# Side-chain swaps in an antibody Fv modelled against a Kriegella aquimaris protein

The target was a predicted secreted protein from Kriegella aquimaris, possibly a single domain of it, and the binder was an antibody Fv.

Target sequence: MGTLYFLNVEYTEKDSGKTIVLETVPFEFAVKLDENSTTGYLWEIAALPDHIKLVKKDLVLPKSRMAGATNSRIFEFSVKEKVAGRLGLNNCRPWDNNDIVDSFVLDFAIN

Starting Fv: VH: DVQLQESGPSLVKPSQTLSLTCSVTGDSISKRTWSWIRKFPGNRLEYMGYVDNFGITYYNPSLKSRISITRDTSKNQYYLDLNSVTTEDTATYYCANTSKGYWGQGTLVTVSA VL: DIVLTQSPATLSVTPGNSVSLSCRASQSVDEGLHWYQQKSHESPRLLIKAGEPDRSGIPSRFSGSGSGTDFTLSINSVETEDFGMYFCQQSKSNPSTFGGGTKLEIK

Backbone model:
């Protein structure tokens, strides 16, 4: 019997479009995305599969950055039951539901 | 250079389904939100609904269950189906990405017996 | 639904003069108000997008102001090509809605 470790699972822009196969639950992960709040574009959840729960949503300032560094938006999720579906996030303005400049997607699959 | 072009019938009989196609060039429909908007006689505009970059739809409640918006990403097209039309559905129909300011030329659909 | 009320319904102006068009929302849309121009037999043209200072390719004589419920489109020194319909649109709240329009015509 093998042991599966889930230490510090964090997805970034490079991971958009990946398929995540849920072999075990609970499974916890983060999505960390660059956000430039001066433009008014913020990351929001646009699609959330059943049984995936948002645990935390934070804004992280750059620790040691030159002028012009961007913030990071972090979403932490917990999955307590196996699920298939699409997790989708949009980079959009809070005053304009149709003004989407970027997106992030993870596709969850069973088996 | 993004271009949108509506196509479909110009005349539809009452109680039938109005079906339109929007063909998009210069952008991938899987990356954006795409809308249908209509302009009634007398210059009243109505936002009908959209399909987003994930394929999730939103429909104006005023259209209830009569509206369906679908897409085919392999053809770079998205579609409007409006069921059970009446003469009150006579309008110019536009496909659009309103956040980018992209609009098709519009197609007049007349609903008449 | 958020109702947008545009006034006046018709505005007659001599080319060279400046005008202001009003759009009022039934509830706050924050900054989420856009302005379009539509000439006869043409598609709407986005003039002012909410939250953007200026749009490339739009003459500087067009400017938008306001927030919340009261918004104004200003046209400095109206030109003959500016005549036509002007619509406001809110996209803060679904369903997105449009104003009834203001017709800008030659005096």
């Amino acid at each position: 019997m093998g042991t599966l470790y889930f230490l510090n699972v964090e997805y970034t822009e490079k991971d958009s479009g990946k398929t995540i196969v849920l072999e075990t639950v609970p499974f916890e992960f983060a999505v960390k995305l660059d956000e430039n709040s001066t433009t008014g574009y913020l990351w929001e959840i646009a699609a959330l599969p059943d049984h995936i729960k948002l645990v935390k949503k934070d804004l992280v300032l750059p620790k040691s950055r030159m002028a012009g560094a961007t913030n990071s938006r972090i979403f932490e999720f917990s999955v307590k039951e196996k699920v298939a579906g699409r997790l989708g996030l949009n980079n959009c303005r809070p005053w304009d539901n149709n003004d989407i400049v970027d997106s992030f997607v993870l596709d969850f699959a069973i088996n | 250079d993004v271009q949108l072009q509506e196509s479909g019938p110009s005349l539809v009989k009452p109680s039938q389904t109005l079906s339109l196609t929007c063909s998009v060039t210069g952008d991938s429909i899987s990356k954006r939100t795409w809308s249908w908007i209509r302009k009634f006689p007398g210059n009243r505009l109505e936002y009908m609904g959209y399909v987003d970059n994930f394929g999730i739809t939103y429909y104006n409640p005023s259209l209830k269950s009569r509206i369906s918006i679908t897409r085919d990403t392999s053809k770079n097209q998205y579609y409007l189906d409006l069921n059970s039309v009446t003469t009150e559905d006579t309008a110019t129909y536009y496909c659009a990405n309103t956040s980018k300011g992209y609009w098709g030329q519009g197609t007049l659909v007349t609903v008449s017996a | 639904d958020i109702v947008l009320t545009q006034s006046p319904a018709t505005l007659s102006v001599t080319p060279g003069n400046s005008v202001s068009l009003s759009c009022r929302a039934s509830q706050s849309v924050d900054e989420g108000l856009h302005w379009y121009q539509q000439k006869s037999h043409e598609s709407p043209r986005l003039l002012i997008k909410a939250g953007e200072p200026d749009r490339s390719g739009i003459p500087s004589r067009f400017s938008g102001s306001g927030s919340g419920t009261d918004f104004t489109l200003s046209i400095n020194s109206v030109e003959t090509e500016d005549f036509g319909m002007y619509f406001c649109q809110q996209s803060k709240s679904n369903p997105s809605t449009f104003g009834g329009g203001t017709k800008l015509e030659i005096k």

The target's site combined a strand surface (Ala46, Ala47, Arg86, Gly88 to Asn90, Ser103 to Val105) with loop residues Tyr41 and Arg93 to Ile100, including Trp95 and the acidic Asp96 and Asp99. Numbering runs sequentially along each chain, and residues without a chain label belong to the target.

All structures and outcomes came from computational prediction, not from laboratory measurement. Each mutant was built on and compared with the working design, the best one up to that point.

## 1. Light-chain D30M and E31K

These swaps replaced two acidic CDR-L1 residues that only grazed Trp95. The mutant was predicted to bind better and became the working design. Light-chain Met30 packed against Pro94 and Trp95, and light-chain Lys31 against Trp95, although hydrogen bonds to Arg93 and Asp96 were lost elsewhere. Longer side chains probably covered the indole better, and shedding negative charge may have suited the acidic loop, but neither swap was tested alone.

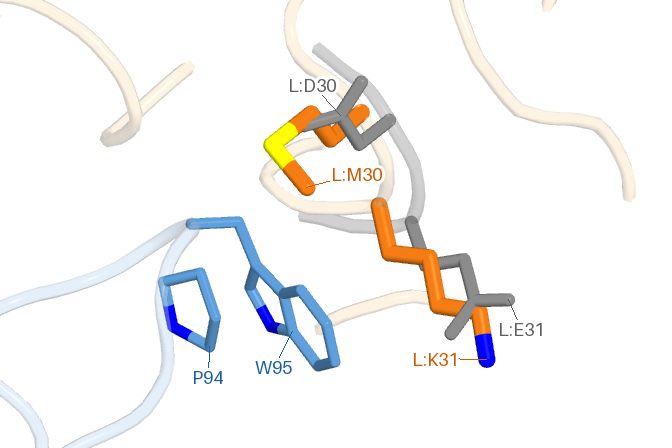
Light-chain D30M and E31K beside Pro94 and Trp95, with old side chains gray, new ones orange and target residues blue. Throughout, dashed lines are the polar contacts of just the one model drawn; some don't hold up in repeat predictions, and the text doesn't count them.

## 2. Light-chain G32S

Light-chain Gly32, in CDR-L1, made only marginal contact with Trp95. Serine was predicted to weaken binding greatly and was not kept. No reliable pose emerged, but the result suggested that the position lacked room for a side chain or needed glycine's backbone flexibility.

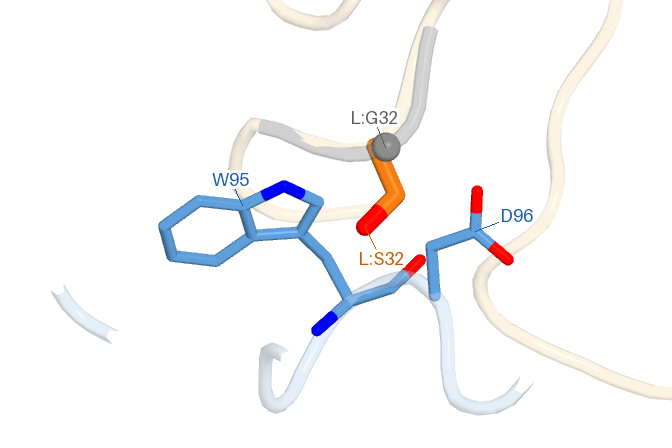
Light-chain G32S, overlaid on the earlier design's pose, with Trp95 and Asp96.

## 3. Heavy-chain I56W and S99Y

Heavy-chain Ile56 (CDR-H2) rested on Ala47, while heavy-chain Ser99 (CDR-H3) hydrogen-bonded to Asp96 and lay against Asp99. The two aromatic swaps were computed to be unfavorable and were dropped. The mutant could not be placed with confidence; either large ring might have crowded the interface.

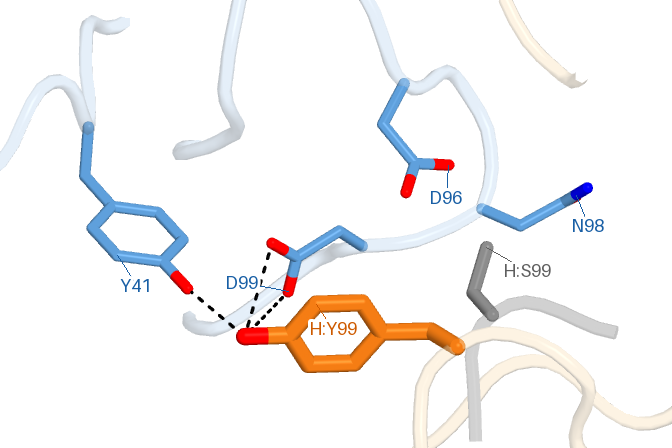
Heavy-chain S99Y with Tyr41, Asp96, Asn98 and Asp99.

## 4. Light-chain G32T

Threonine, small and β-branched, replaced the light-chain glycine at the edge of Trp95. This mutant was predicted to bind far worse, and glycine stayed. Its pose was uncertain, but branching next to the backbone could have aggravated either a tight fit or a strained loop.

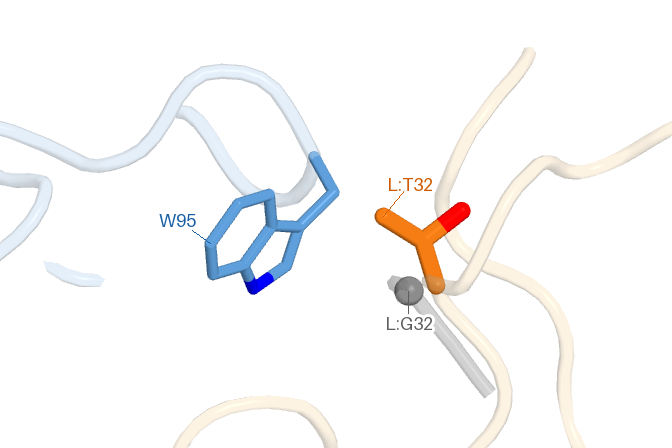
Light-chain G32T, superimposed on the earlier design's pose, with Trp95.

## 5. Light-chain G32M

The same glycine, barely in reach of Trp95, was exchanged for flexible, nonpolar methionine. The swap was computed to be strongly unfavorable and was discarded. No dependable complex was obtained. Methionine had packed on Trp95 from light-chain position 30, so the obstacle was probably this location rather than its chemistry.

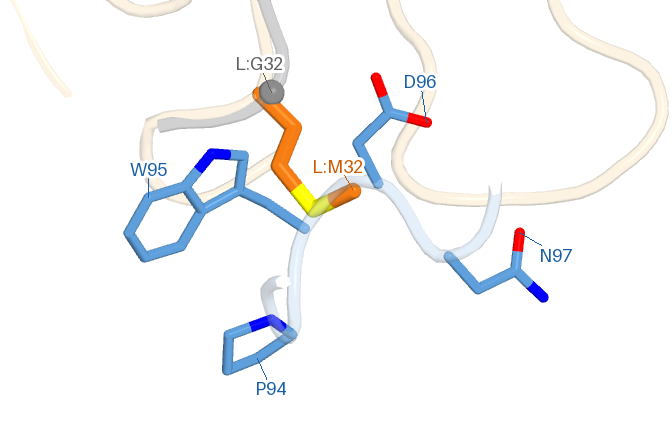
Light-chain G32M, laid onto the earlier design's pose, with Pro94, Trp95, Asp96 and Asn97.

## 6. Light-chain G32K

Lysine put a long, positive side chain in place of light-chain Gly32 and its faint contact with Trp95. Predicted binding was much weaker, and the working design stood. The pose was again unresolved. A charge complementary to the acidic loop apparently could not make up for losing glycine.

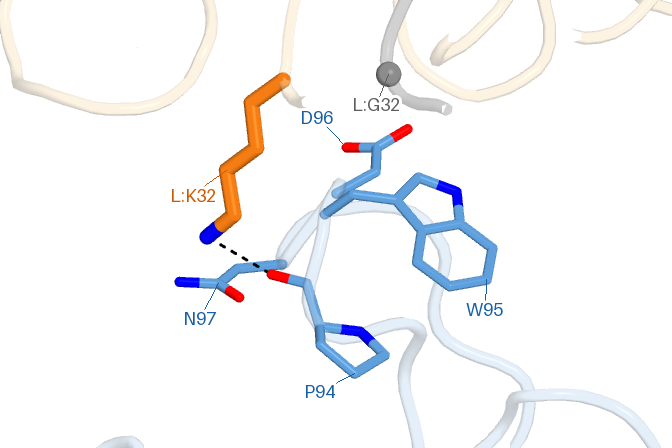
Light-chain G32K with Pro94, Trp95, Asp96 and Asn97.

## 7. Heavy-chain F54T

Heavy-chain Phe54, in CDR-H2, covered Ala46, Gly88, Leu89, Asn90 and Val105. Threonine left predicted binding about the same and was not adopted.

Heavy-chain Thr54 hydrogen-bonded to Ser103, as did heavy-chain Asp52, while heavy-chain Tyr50 and Ile56 gained packing on Ile100 and Val105, respectively. Heavy-chain Asn53 lost its bond to Asn90, and heavy-chain Thr33 its packing on Asn98. The rearranged contacts seemed to compensate for the missing ring.

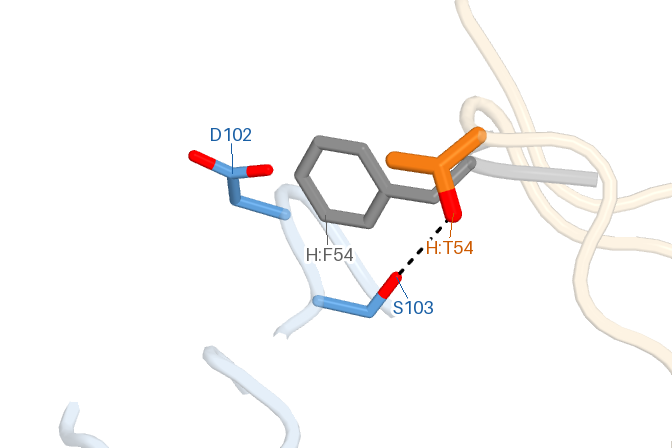
Heavy-chain F54T with Asp102 and Ser103, the old binder overlaid on the new pose.

## 8. Light-chain K92R

Light-chain Lys92, in CDR-L3, lay against Trp95. Arginine preserved the charge, yet was predicted to weaken binding sharply and was set aside. With no trustworthy pose, the cause remained unclear, though the broad guanidinium group may have fitted poorly beside the indole.

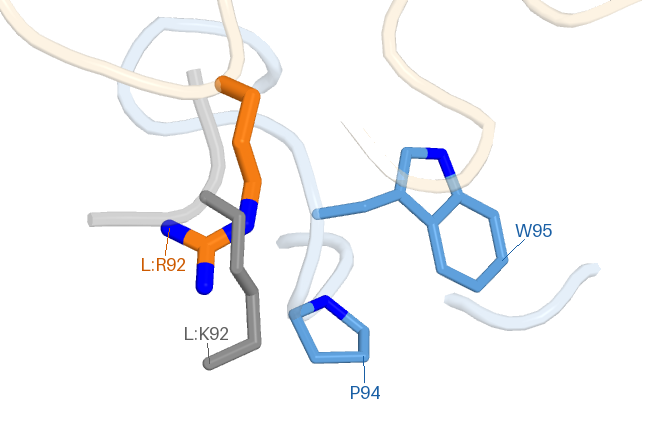
Light-chain K92R with Pro94 and Trp95.

## 9. Light-chain K92L

Leucine replaced the same lysine on Trp95. This mutant was predicted to bind better and became the working design. Light-chain Leu92 packed on Trp95 and made a backbone-to-backbone hydrogen bond with it, as lysine had in the starting Fv. A compact aliphatic group probably covered the ring without bringing a charge into the interface.

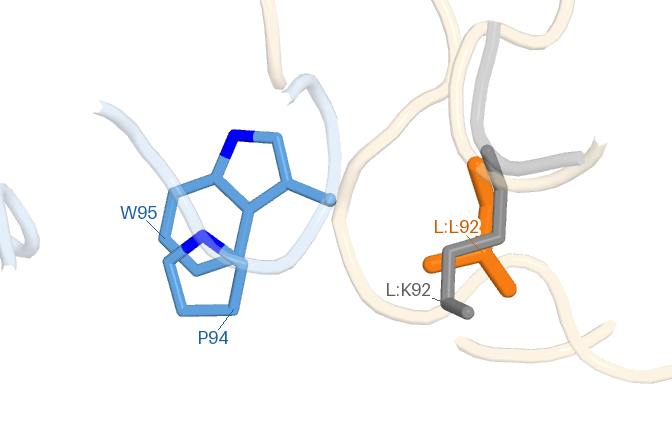
Light-chain K92L with Pro94 and Trp95.

## 10. Light-chain S91V

Light-chain Ser91, also in CDR-L3, hydrogen-bonded to the Trp95 backbone and contacted Asp96. Valine was computed to be favorable and was carried forward. It still packed on Asp96, while light-chain Ala50 gained a backbone hydrogen bond to Trp95 and light-chain Glu52 packed on Arg93. The hydroxyl thus appeared dispensable, perhaps because valine seated the target loop more snugly against CDR-L2.

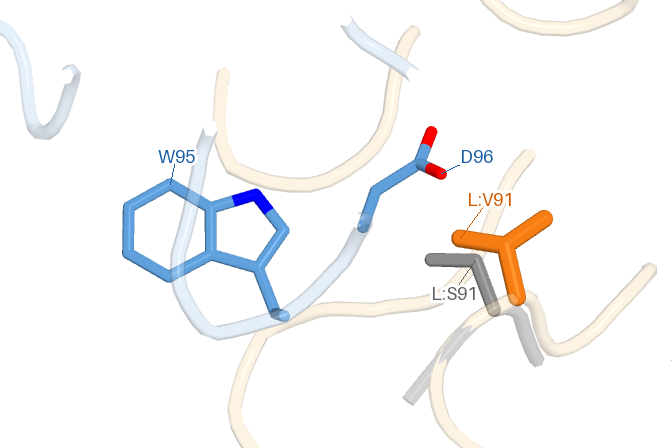
Light-chain S91V with Trp95 and Asp96.

## 11. Heavy-chain I56V and S99K

Heavy-chain Ile56 now only brushed Ala46 and Ala47, while heavy-chain Ser99 still bonded to Asp96 and touched Asp99. Together the swaps were predicted to weaken binding greatly, and neither was kept. No pose was reliable. Lysine may have been too long for serine's place despite the nearby acids, but the valine could also have contributed.

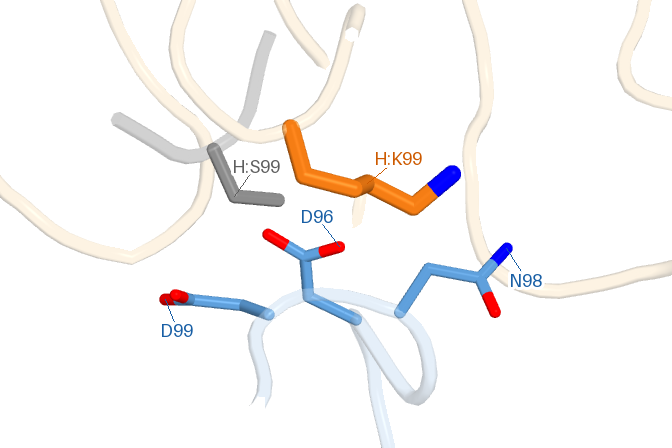
Heavy-chain S99K with Asp96, Asn98 and Asp99.

## 12. Heavy-chain R32Y and light-chain G51R

Heavy-chain Arg32 (CDR-H1) hydrogen-bonded to the Ile100 backbone, and light-chain Gly51 (CDR-L2) skimmed Trp95. The pair was computed to be roughly neutral and was not retained.

The tyrosine hardly reached Ile100, and the arginine found no stable partner. Light-chain Ala50 lost its bond to Trp95, and light-chain Glu52 its packing on Arg93. Possibly in compensation, heavy-chain Ile56 packed on Ala47 and light-chain Lys49 no longer sat near the like-charged Arg93.

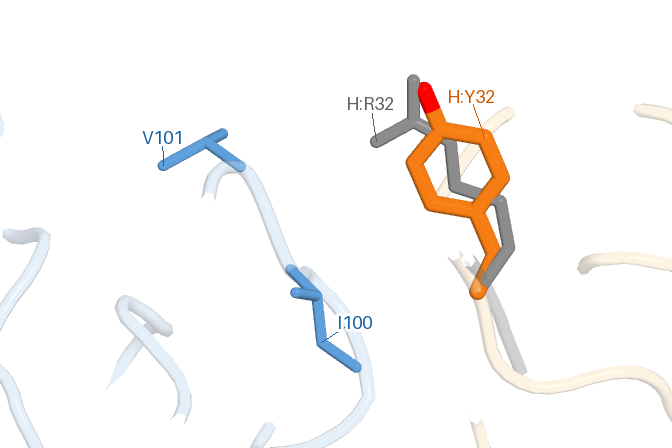
Heavy-chain R32Y with Ile100 and Val101.

## 13. Light-chain P53E

Light-chain Pro53, in CDR-L2, had no consistent contact with the target. Predicted binding was essentially unchanged with glutamate, so proline remained. The new side chain also lacked a steady partner, which probably explained the indifference to its charge.

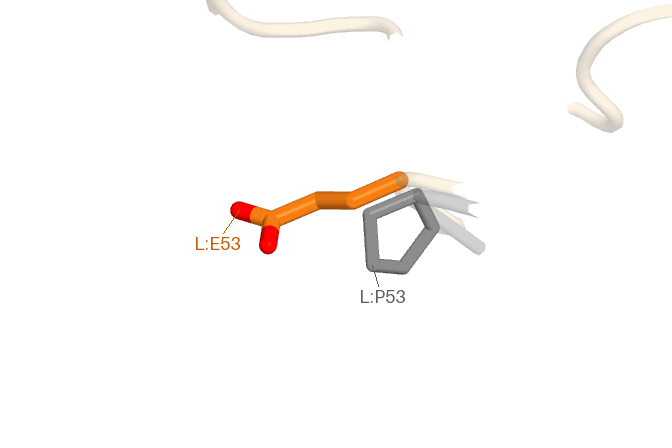
Light-chain P53E, with no target residue close enough to be drawn.

## 14. Light-chain G51A and L92F

Light-chain Gly51 lightly touched Trp95, and light-chain Leu92 packed against it. The mutant was predicted to bind worse and was dropped.

Both new side chains packed on Trp95, and the heavy chain gained contacts with Ala47 and Asn98. However, the hydrogen bonds from light-chain Ala50 to Trp95 and heavy-chain Arg32 to Ile100 disappeared, and light-chain Glu52 approached the like-charged Asp99. Added bulk around the indole may have shifted the loop, though neither swap could be singled out.

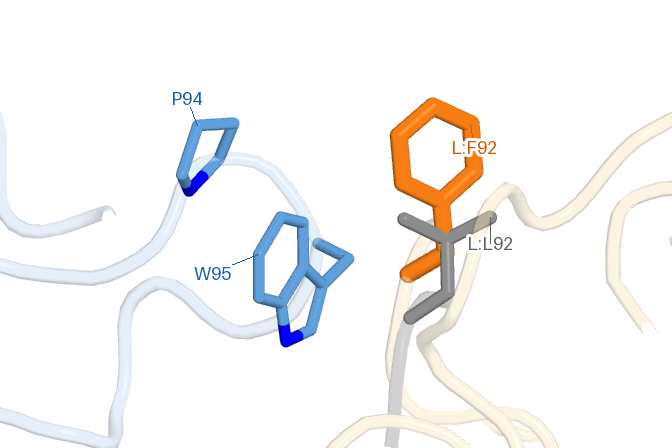
Light-chain L92F with Pro94 and Trp95.

## 15. Heavy-chain T33N and D52N

Heavy-chain Thr33 (CDR-H1) packed on and hydrogen-bonded to Asn98, whereas heavy-chain Asp52 (CDR-H2) had no lasting target contact. The swaps were predicted to strengthen binding, and both entered the working design.

Heavy-chain Asn33 kept both interactions with Asn98, and heavy-chain Asn52 hydrogen-bonded to the Ala46 backbone. Packing on Ala47 and Asn98 increased elsewhere, although heavy-chain Arg32 lost its bond to Ile100 and heavy-chain Arg71 came near the like-charged Arg86. Unlike aspartate, asparagine can donate a side-chain hydrogen bond, which offered a plausible explanation, but the swaps were only tested together.

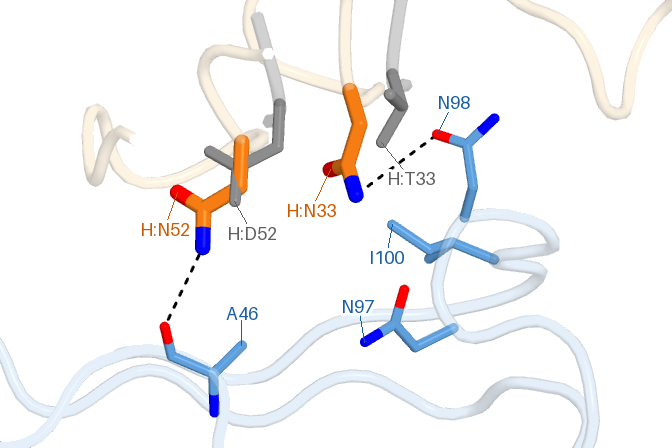
Heavy-chain T33N and D52N with Ala46, Asn97, Asn98 and Ile100.

## 16. Heavy-chain N97H and light-chain G32H

Heavy-chain Asn97 (CDR-H3) did not steadily engage the target, and light-chain Gly32 still grazed Trp95. The double histidine mutant was predicted to bind far worse and was discarded. Its placement was unreliable. Given the earlier single swaps, losing glycine could have accounted for the result, leaving the heavy-chain change unresolved.

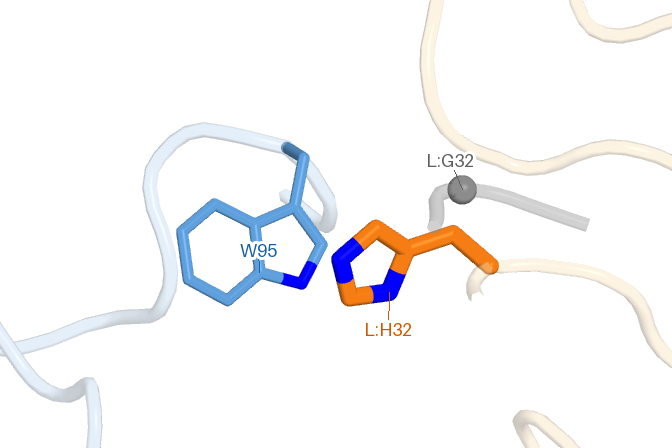
Light-chain G32H with Trp95.

## 17. Light-chain G32I and L92I

Isoleucine replaced both light-chain Gly32, at the fringe of Trp95, and light-chain Leu92, which packed on it. The combination was computed to be highly unfavorable and was not kept.

Light-chain Ile32 packed on Trp95, but light-chain Ile92 scarcely reached it. Heavy-chain Ser99 lost its bond to Asp96, and heavy-chain Phe54 its packing on Asn90, although heavy-chain Asn33 gained a bond to the Asn97 backbone. Filling glycine's space may have displaced the target, but the two effects were not separated.

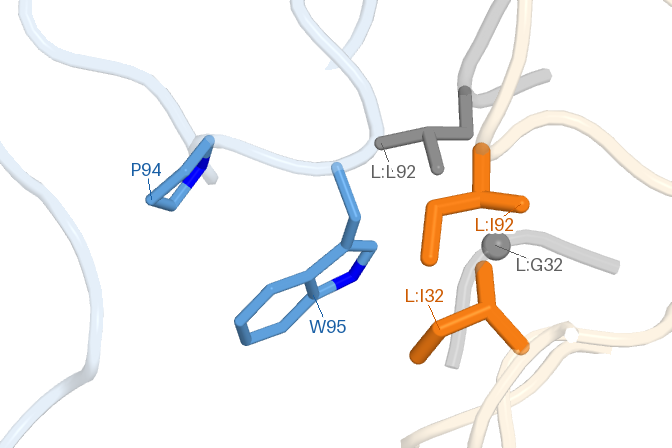
Light-chain G32I and L92I with Pro94 and Trp95.

## The resulting design

Mutant 15 was the best overall, carrying light-chain D30M, E31K, S91V and K92L with heavy-chain T33N and D52N. It was predicted to bind far better than the starting Fv, and its interface was modelled with confidence.

Final Fv: VH: DVQLQESGPSLVKPSQTLSLTCSVTGDSISKRNWSWIRKFPGNRLEYMGYVNNFGITYYNPSLKSRISITRDTSKNQYYLDLNSVTTEDTATYYCANTSKGYWGQGTLVTVSA VL: DIVLTQSPATLSVTPGNSVSLSCRASQSVMKGLHWYQQKSHESPRLLIKAGEPDRSGIPSRFSGSGSGTDFTLSINSVETEDFGMYFCQQVLSNPSTFGGGTKLEIK

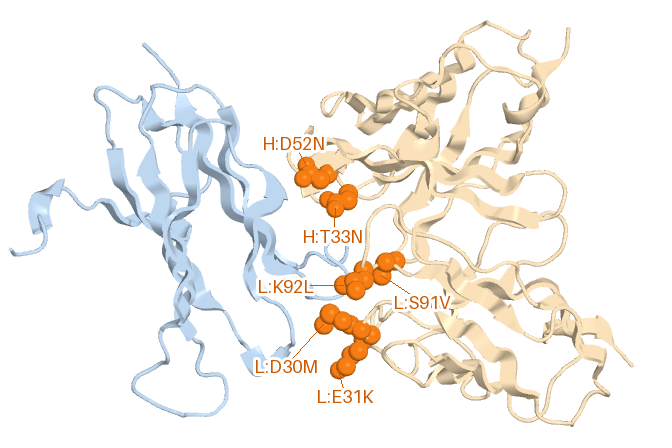
The whole final complex, with the target pale blue, the binder pale orange and side chains that differ from the start as orange spheres.

## What the predictions favored

The predictions favored a close, moderately sized nonpolar surround for Trp95 and its loop. Light-chain Leu92 on Trp95 and Val91 on Asp96 each helped individually, while light-chain Met30 and Lys31 helped as a pair in place of acids. Light-chain Lys49 and Glu52 formed salt bridges with Asp99 and Arg93, respectively, but were never varied.

On the heavy chain, the modelled interface relied on small polar side chains: Asn33 bonded to target Asn98, Asn52 to the Ala46 backbone, Asn53 to Asn90 and Ser103, and Ser99 to Asp96. Heavy-chain Phe54 and Ile56 covered the strands, although threonine served about as well at position 54.

The clearest change to avoid was replacing light-chain Gly32, since every mutant that did so was predicted to bind far worse. The predictions also disfavored arginine at light-chain position 92 and, in paired swaps only, phenylalanine or isoleucine there and large side chains at heavy-chain position 99.